# Editing an antibody Fv against a bacterial DapH/DapD/GlmU-related protein

The target, a DapH/DapD/GlmU-related protein or one domain of it: MGTSERRAGNGTAKSITIGNGCWIGAKSIILGGVSVGPGSVVAAGSIVTRDVPANVLVAGVPAKIKKSLS

The starting Fv, numbered sequentially along each chain: VH: QVQLVQSGGGLVQPGGSLRVSCAASGFTFSDYHMDWVRQAPGKGFEWVGRSKNKKNNYTTEYAASVRGRFTISRHTSEDLLYLELNTVKTEDTAVYFCARDPHGSPISDDDDDDEIIWGQGTMVTVSS VL: DIQMTQSPSSVSASVGDRVIITCRASQGILFEVAWYQQKPGRAPRLLIYDASSLASGVPSRFSGRGSGTEFTLTINSLQPEDFATYYCQQYFSSPWTFGGGTKVEIK

Predicted starting complex, target first:
């Protein structure tokens, strides 16, 4: 299971949204306000700074689409 | 081509109001947070505020120095970003820049578009 | 707020020199740092984003490094057009914050 990381200033918090059927690799970071579409995979160690579409594999720092899963 | 083209600005008296505009082209405007940054003459840069993207209902946030006096808004059908400066003070004198914030936009399969894009700047002078 | 401490505040250098500019963040900001060049009366020009990615149209003599809290901009062989003021910026969180600038001057 990956981790989430909120963009911070005092008095602000930002949620993340993880769609159904996602796999989040170990030691991944998903920044606050980012959504991960259903059926997607975030490879271990990735840093996700932007929204992830449904049914894709993303990896890297920053995470990029590596392949479609559908 | 991605562009931010600014207009408006000029001279305004303390306590007055002024609107500056930023026209976006070459990208999906609703996907991006949009920010305002200013630079006072001979000084560094200060963030002014942000209009969040459509996924976040275009909600806004402001630097403490301008909260309650400035308003950021969009004309979404025309891809325009606005900054309304109200109750201005002499310390609001600066060049105002709009910027496209890469955060929160959808990932593409290219190594692209994580660049912050800046408008050319619009001078606002607050003087008696 | 995240403070960005930029050093040095100025550098005297000659054409062909290597110039290194450092920014330190008051807390971890991953890789979300940009570097800008600004000449008097002009808008800032983006050089580097995401700590190390070269912006479009920027010569390869510019490079960026760092992650976490410490970041550097390197100009490997200073050219006459590189005499300007340089700024770092974090965009990890609101408010965006900027370094105080480094003026690179002709020796």
């Amino acid at each position: 299971m990956g981790t989430s990381e909120r963009r911070a200033g005092n008095g602000t918090a930002k949620s993340i949204t993880i769609g159904n059927g996602c796999w989040i690799g170990a030691k991944s970071i998903i920044l606050g306000g980012v959504s991960v579409g259903p059926g997607s995979v975030v490879a271990a160690g990735s840093i996700v700074t932007r929204d992830v579409p449904a049914n894709v594999l993303v990896a890297g720092v920053p995470a990029k689409i590596k392949k479609s899963l559908s | 081509q991605v562009q931010l083209v600014q207009s408006g600005g000029g001279l305004v008296q303390p306590g007055g109001s002024l609107r500056v505009s930023c026209a976006a082209s070459g990208f999906t405007f609703s996907d991006y947070h949009m920010d305002w940054v200013r630079q006072a003459p001979g000084k560094g840069f200060e963030w002014v505020g942000r209009s969040k993207n459509k996924k976040n209902n275009y909600t806004t946030e402001y630097a403490a120095s301008v909260r309650g006096r400035f308003t950021i808004s969009r004309h979404t059908s025309e891809d325009l970003l606005y900054l309304e400066l109200n109750t201005v003070k002499t310390e609001d004198t600066a060049v105002y820049f709009c910027a496209r914030d890469p955060h929160g936009s959808p990932i593409s399969d290219d190594d692209d578009d994580d660049e912050i894009i800046w408008g050319q700047g619009t001078m606002v002078t607050v003087s008696s | 707020d995240i403070q960005m401490t930029q050093s040095p505040s100025s550098v005297s250098a000659s054409v062909g020199d290597r110039v290194i500019i450092t920014c330190r963040a008051s807390q971890g900001i991953l890789f979300e740092v940009a570097w800008y060049q600004q000449k008097p009366g002009r808008a800032p020009r983006l050089l580097i984003y995401d700590a190390s990615s070269l912006a479009s149209g920027v010569p390869s003599r510019f490079s960026g490094r760092g992650s976490g809290t410490e970041f550097t901009l390197t100009i490997n062989s200073l050219q006459p057009e590189d005499f300007a003021t340089y700024y770092c910026q974090q965009y990890f969180s609101s408010p965006w914050t900027f370094g105080g600038g480094t003026k690179v001057e002709i020796k």

All structures and binding changes described here are computer predictions, not measurements.

## 1. VH G104K, D112R and D114Q

With G104K, D112R and D114Q in CDR-H3, predicted affinity is essentially unchanged. VH Gly104 only grazes the target, whereas lysine hydrogen-bonds to the backbone of target Gly32 and lies against Gly33 and Val34, though it also approaches the like-charged Lys14. VH Gln114 rests on target Arg50 but gives up the aspartate's salt bridges to Arg50 and Lys64. Position 112 makes no lasting contact either way. Gains and losses may cancel, and the starting Fv remains the best design so far.

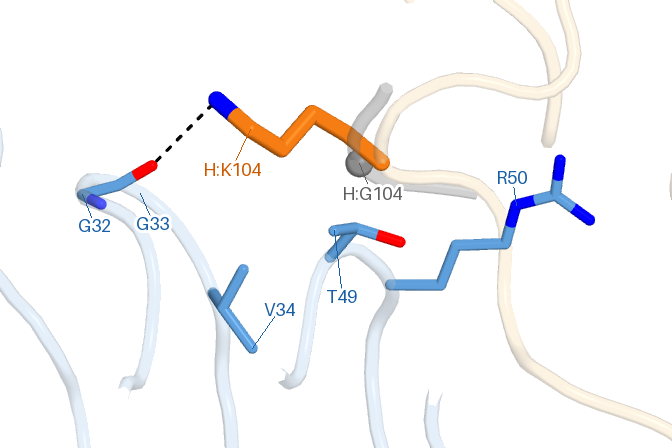
VH G104K near target Gly32, Gly33 and Val34, with the old side chain gray, the new one orange and target residues blue. Each close-up shows one of several predicted models, with close polar atoms joined by dashes; the text counts only contacts that most of the models share.

## 2. VH S108G with VL E32D and D50Y

The modelled interface deteriorates when VH S108G is combined with VL E32D and D50Y. Originally, VL Glu32 forms a salt bridge with target Arg7, while VH Ser108 and VL Asp50 brush target Ile65 and Pro62, respectively. Aspartate shortens the acid's reach and tyrosine adds bulk, but the mutant cannot be placed reliably on the target, so the cause is unresolved.

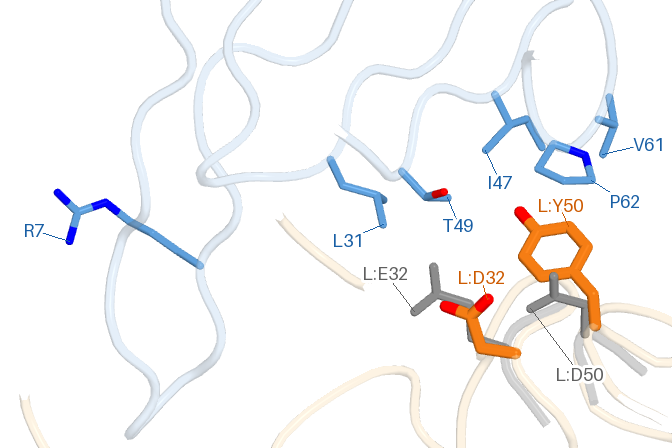
VL D50Y and E32D, with target Arg7, Thr49, Val61 and Pro62.

## 3. VH S105V and D114S with VL S93N

Combining VH S105V and D114S with VL S93N leaves the modelled interface about as good as before. VH Ser105 hydrogen-bonds to target Arg50 through both side chain and backbone, and pairs with the backbone of Asp51. Valine keeps only the backbone bond to Arg50. VH Ser114 trades the salt bridges for a hydrogen bond to Arg50, and VL Asn93 loses the serine's contact with target Ala8. New packing, including VH Pro106 against target Asp51, may compensate.

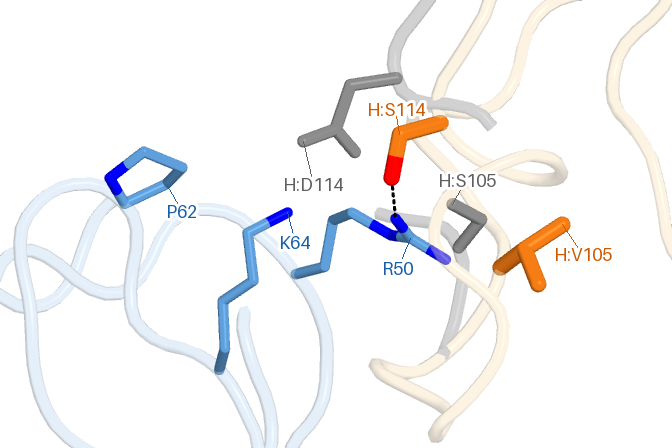
VH S105V and D114S beside target Arg50, Pro62 and Lys64.

## 4. VH D109E

Predicted affinity holds steady with D109E in CDR-H3. Aspartate scarcely reaches target Ile65, while the longer glutamate lies against it. Elsewhere, VH His103 loses its hold on target Arg7. The extra contact brings no net benefit, and the edit is dropped.

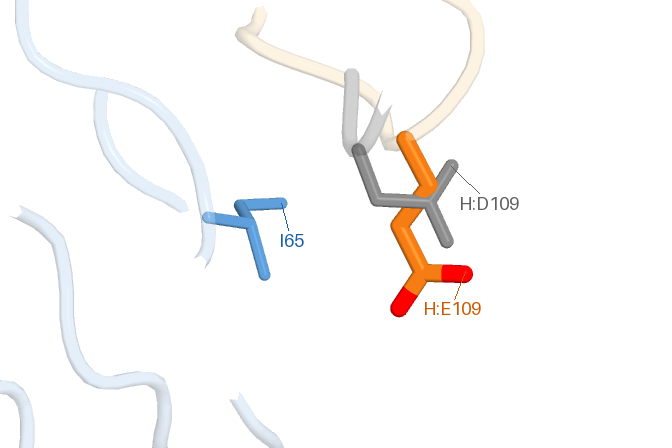
VH D109E next to target Ile65.

## 5. VH S105L

S105L on its own makes little difference to predicted affinity. Like valine, leucine keeps the backbone hydrogen bond to target Arg50 and loses the serine's other bonds, while VH Pro106 and Ile107 gain packing on target Asp51 and Ala63, respectively. The serine hydroxyl thus appears dispensable.

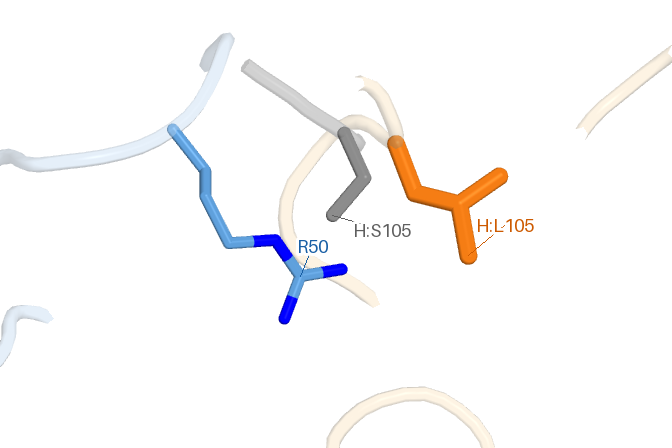
VH S105L beside target Arg50.

## 6. VH S105E and I107F

When S105E and I107F enter CDR-H3 together, predicted affinity falls, and no dependable binding arrangement emerges. VH Ile107 normally nestles among target Arg50, Asp51, Val52, Lys64 and Ile65, and hydrogen-bonds backbone to backbone with Asp51. A rigid phenyl ring may not fit there. Alternatively, glutamate at VH 105 may be repelled by target Asp51; this mutant cannot separate the two possibilities.

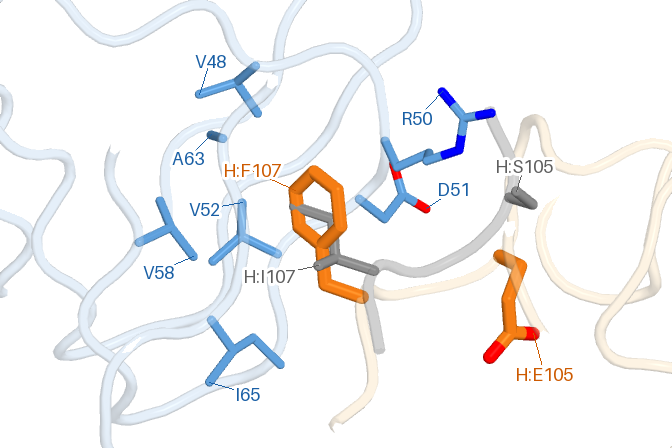
VH I107F and S105E, with target Arg50, Asp51, Val52 and Ile65.

## 7. VH P106F and D109Y with VL F92R

For the mutant carrying VH P106F and D109Y with VL F92R, the modelled interface deteriorates. Before editing, the backbones of VH Pro106 and VL Phe92 hydrogen-bond to target Arg50 and Arg7, respectively, and VH Asp109 lightly touches Ile65. Removing proline could loosen CDR-H3, and the new arginine could be unwelcome near the target's basic N-terminal segment. Both ideas are tentative, because the mutant's position on the target is uncertain.

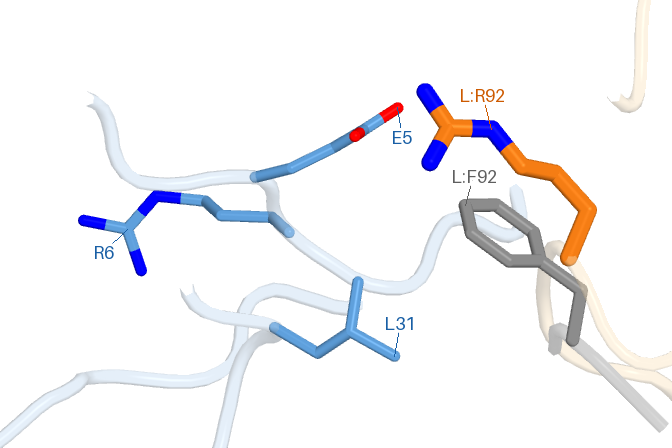
VL F92R near target Glu5, Arg6 and Leu31, with the mutant superimposed on the earlier design's pose.

## 8. VH Y32V

Y32V in CDR-H1 has no appreciable effect on predicted affinity. The tyrosine only skims target Arg50, and the smaller valine makes no persistent contact. The ring evidently contributes little at this edge of the interface.

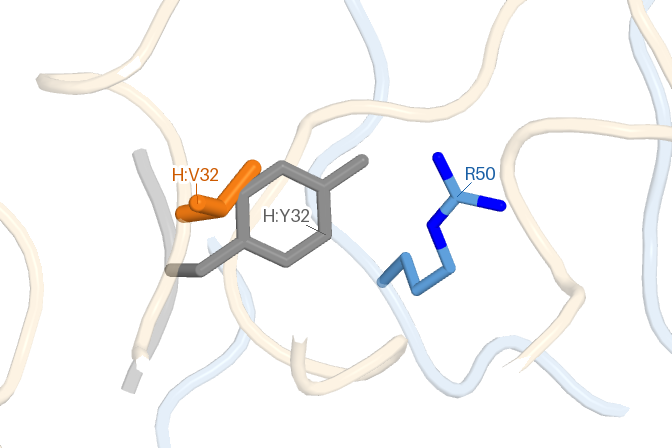
VH Y32V and target Arg50.

## 9. VH S105N, D113T and D114T

The modelled interface neither improves nor deteriorates noticeably with S105N, D113T and D114T. VH Asn105 loses the serine's hydrogen bonds, and position 113 stays in marginal contact with target Arg50. VH Thr114 leans on Arg50 without forming salt bridges. Once again, a mutant lacking the Asp114 charge pairs fares no worse.

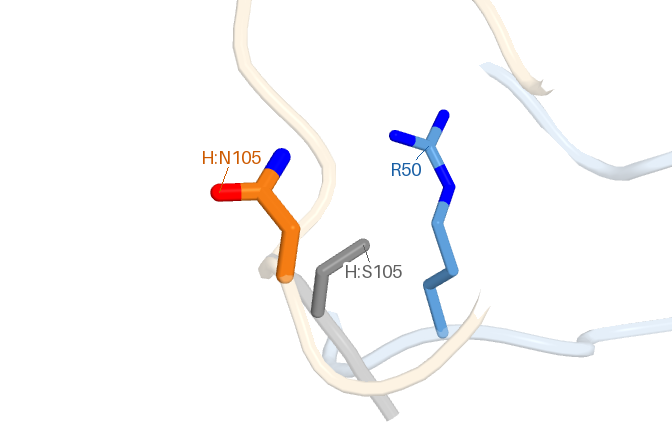
VH S105N near target Arg50.

## 10. VH S105T

With S105T, predicted affinity stays roughly level. Threonine retains a hydroxyl and preserves the side-chain and backbone hydrogen bonds to target Arg50, though not the backbone pairing with Asp51. It fares much like leucine, which supports the view that this position tolerates varied uncharged side chains. The starting Fv is still the best design so far.

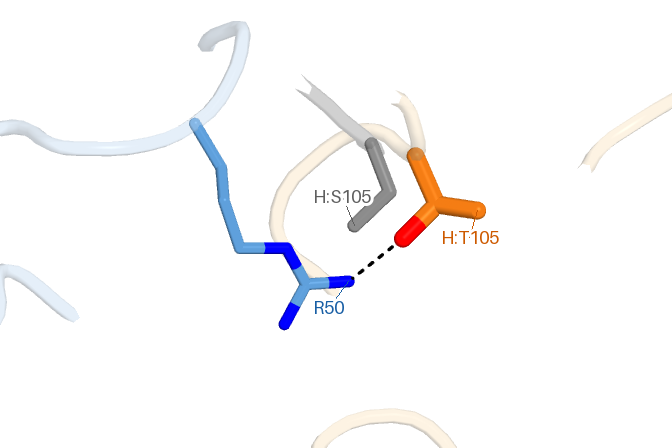
VH S105T beside target Arg50.

## 11. VH D114G

Predicted affinity rises sharply with D114G in CDR-H3. The salt bridges to target Arg50 and Lys64 disappear, and glycine hardly meets Arg50 at all. Elsewhere, VH Lys55 gains a hydrogen bond to target Ser35, but these contacts do not account for so large a gain.

Glutamine, serine and threonine also remove the charge, yet bring no improvement in their mutants, albeit alongside other edits. One inference is that glycine's small size or backbone freedom lets CDR-H3 settle more favorably. This mutant becomes the best design so far.

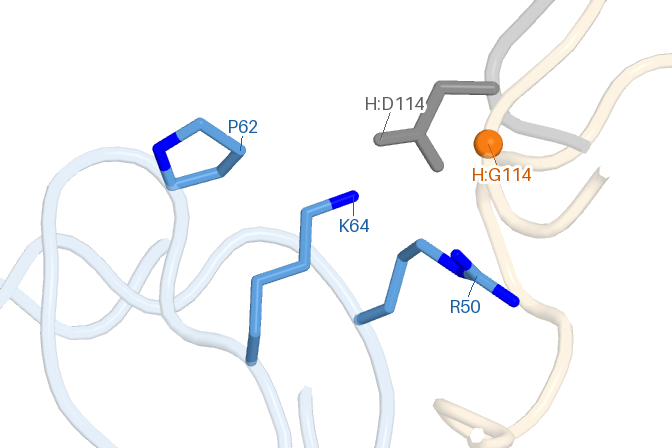
VH D114G, with target Arg50, Pro62 and Lys64.

## 12. VH N53R

Adding N53R in CDR-H2 to the Gly114 design makes predicted affinity fall steeply. Asparagine has no regular contact with the target, whereas arginine forms a salt bridge with Asp51 and a hydrogen bond to the Gly33 backbone. Meanwhile, VH Lys55 loses its bond to target Gly33, and VH Pro102 its backbone bond to Arg50. The attractive new contacts may come at the cost of unsettling both loops, and the edit is discarded.

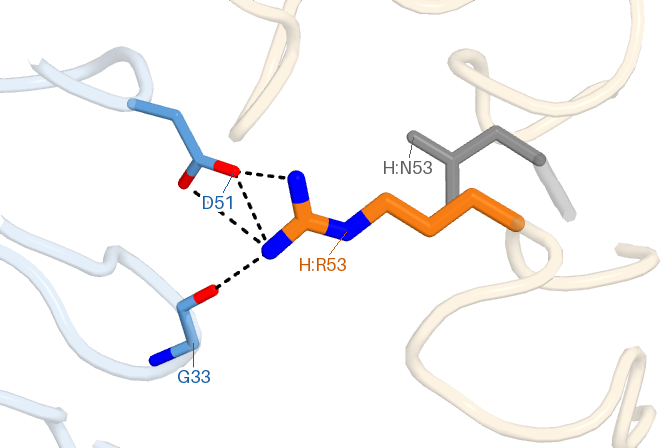
VH N53R near target Gly33 and Asp51.

## 13. VH K52R

The modelled interface deteriorates with K52R, also in CDR-H2. In the best design so far, VH Lys52 has no stable contact with the target. Arginine brings its positive charge close to target Lys14, so repulsion is a plausible explanation. Lysine is retained.

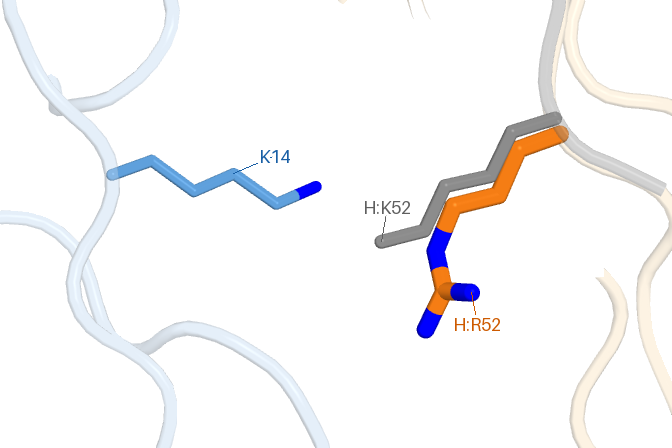
VH K52R and target Lys14.

## 14. VH N56R with VL F31V and E32M

Together, VH N56R and VL F31V and E32M improve the modelled interface. VH Arg56 reaches the target where asparagine does not, taking over the hydrogen bond to the Gly33 backbone from VH Lys55. In CDR-L1, Val31 keeps the phenylalanine's contacts with target Val61 and Pro62 but releases Ile47 and Thr49. VL Met32 now rests on Thr49, which glutamate only brushes, and VL Leu30 packs against Ile47. VL Asp50 also gains a salt bridge with target Lys64.

Aliphatic side chains may suit this largely nonpolar patch better than a ring beside an acid, although no edit can be credited individually. All three are carried forward in the best design so far.

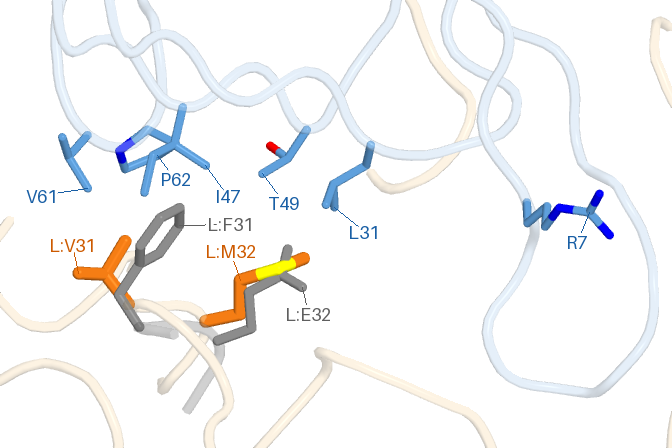
VL F31V and E32M, with target Ile47, Thr49, Val61 and Pro62.

## 15. VH H103R with VL L30I

Predicted affinity rises with VH H103R and VL L30I. VH His103 grazes target Thr49, and arginine extends this light contact to Leu31 and Arg50. VL Ile30 lies against target Leu31 and Ile47, just as leucine does. Such similar contacts explain little of the gain, which could come from either edit, and both are kept.

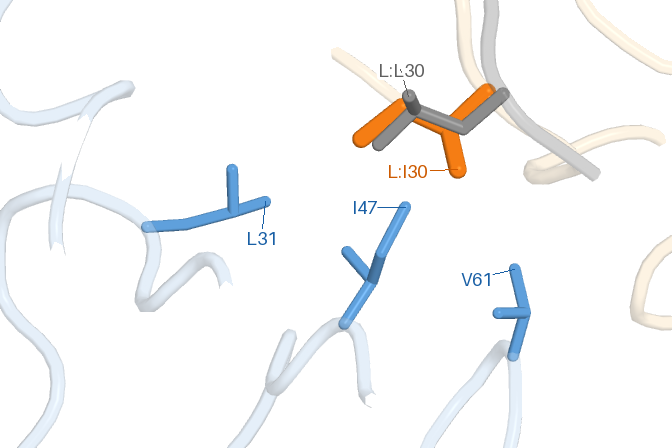
VL L30I beside target Leu31, Ile47 and Val61.

## The resulting design

The best design overall carries VH N56R, H103R and D114G with VL L30I, F31V and E32M. Its predicted affinity is far above that of the starting Fv, although confidence in its modelled interface is only moderate.

Its sequence is: VH: QVQLVQSGGGLVQPGGSLRVSCAASGFTFSDYHMDWVRQAPGKGFEWVGRSKNKKRNYTTEYAASVRGRFTISRHTSEDLLYLELNTVKTEDTAVYFCARDPRGSPISDDDDDGEIIWGQGTMVTVSS VL: DIQMTQSPSSVSASVGDRVIITCRASQGIIVMVAWYQQKPGRAPRLLIYDASSLASGVPSRFSGRGSGTEFTLTINSLQPEDFATYYCQQYFSSPWTFGGGTKVEIK

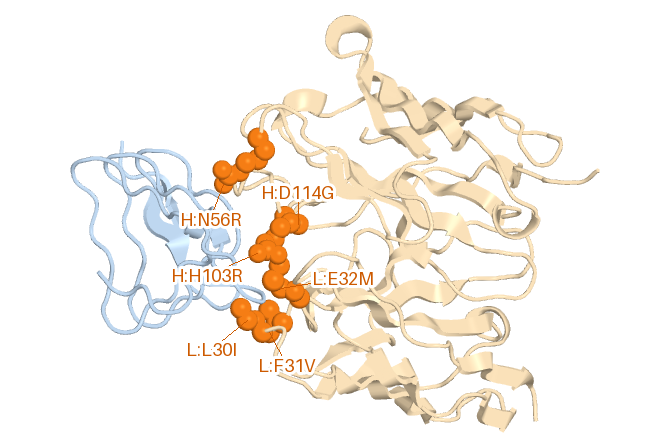
The final complex, with the target pale blue, the Fv pale orange and side chains that differ from the start shown as orange spheres.

## What the target wants from a binder

The predictions favor a CDR-H3 that grips the target's Arg50–Asp51 loop largely through backbone hydrogen bonds, from VH Pro102, Ser105, Pro106 and Ile107. Isoleucine at 107 also packs against the strand residues Lys64 and Ile65. Position 105 accepts several uncharged side chains, and 114 does best as glycine. In the final model, VH Asp113 and VL Asp50 supply the acids that pair with target Arg50 and Lys64.

On one flank, aliphatic residues at VL 30, 31 and 32 cover target Leu31, Ile47, Thr49, Val61 and Pro62. On the other, long basic side chains serve: VH Lys55 meets target Ser35 and Asp51, and VH Arg56 reaches the Gly33 backbone.

The predictions disfavor arginine at VH 52 or 53. They also suggest caution with aromatic replacements at VH 106, VH 107 and VL 50, though these are tested only in combinations. A salt bridge alone is a poor guide on this surface, since the largest predicted gain removes such pairing and the steepest fall introduces it.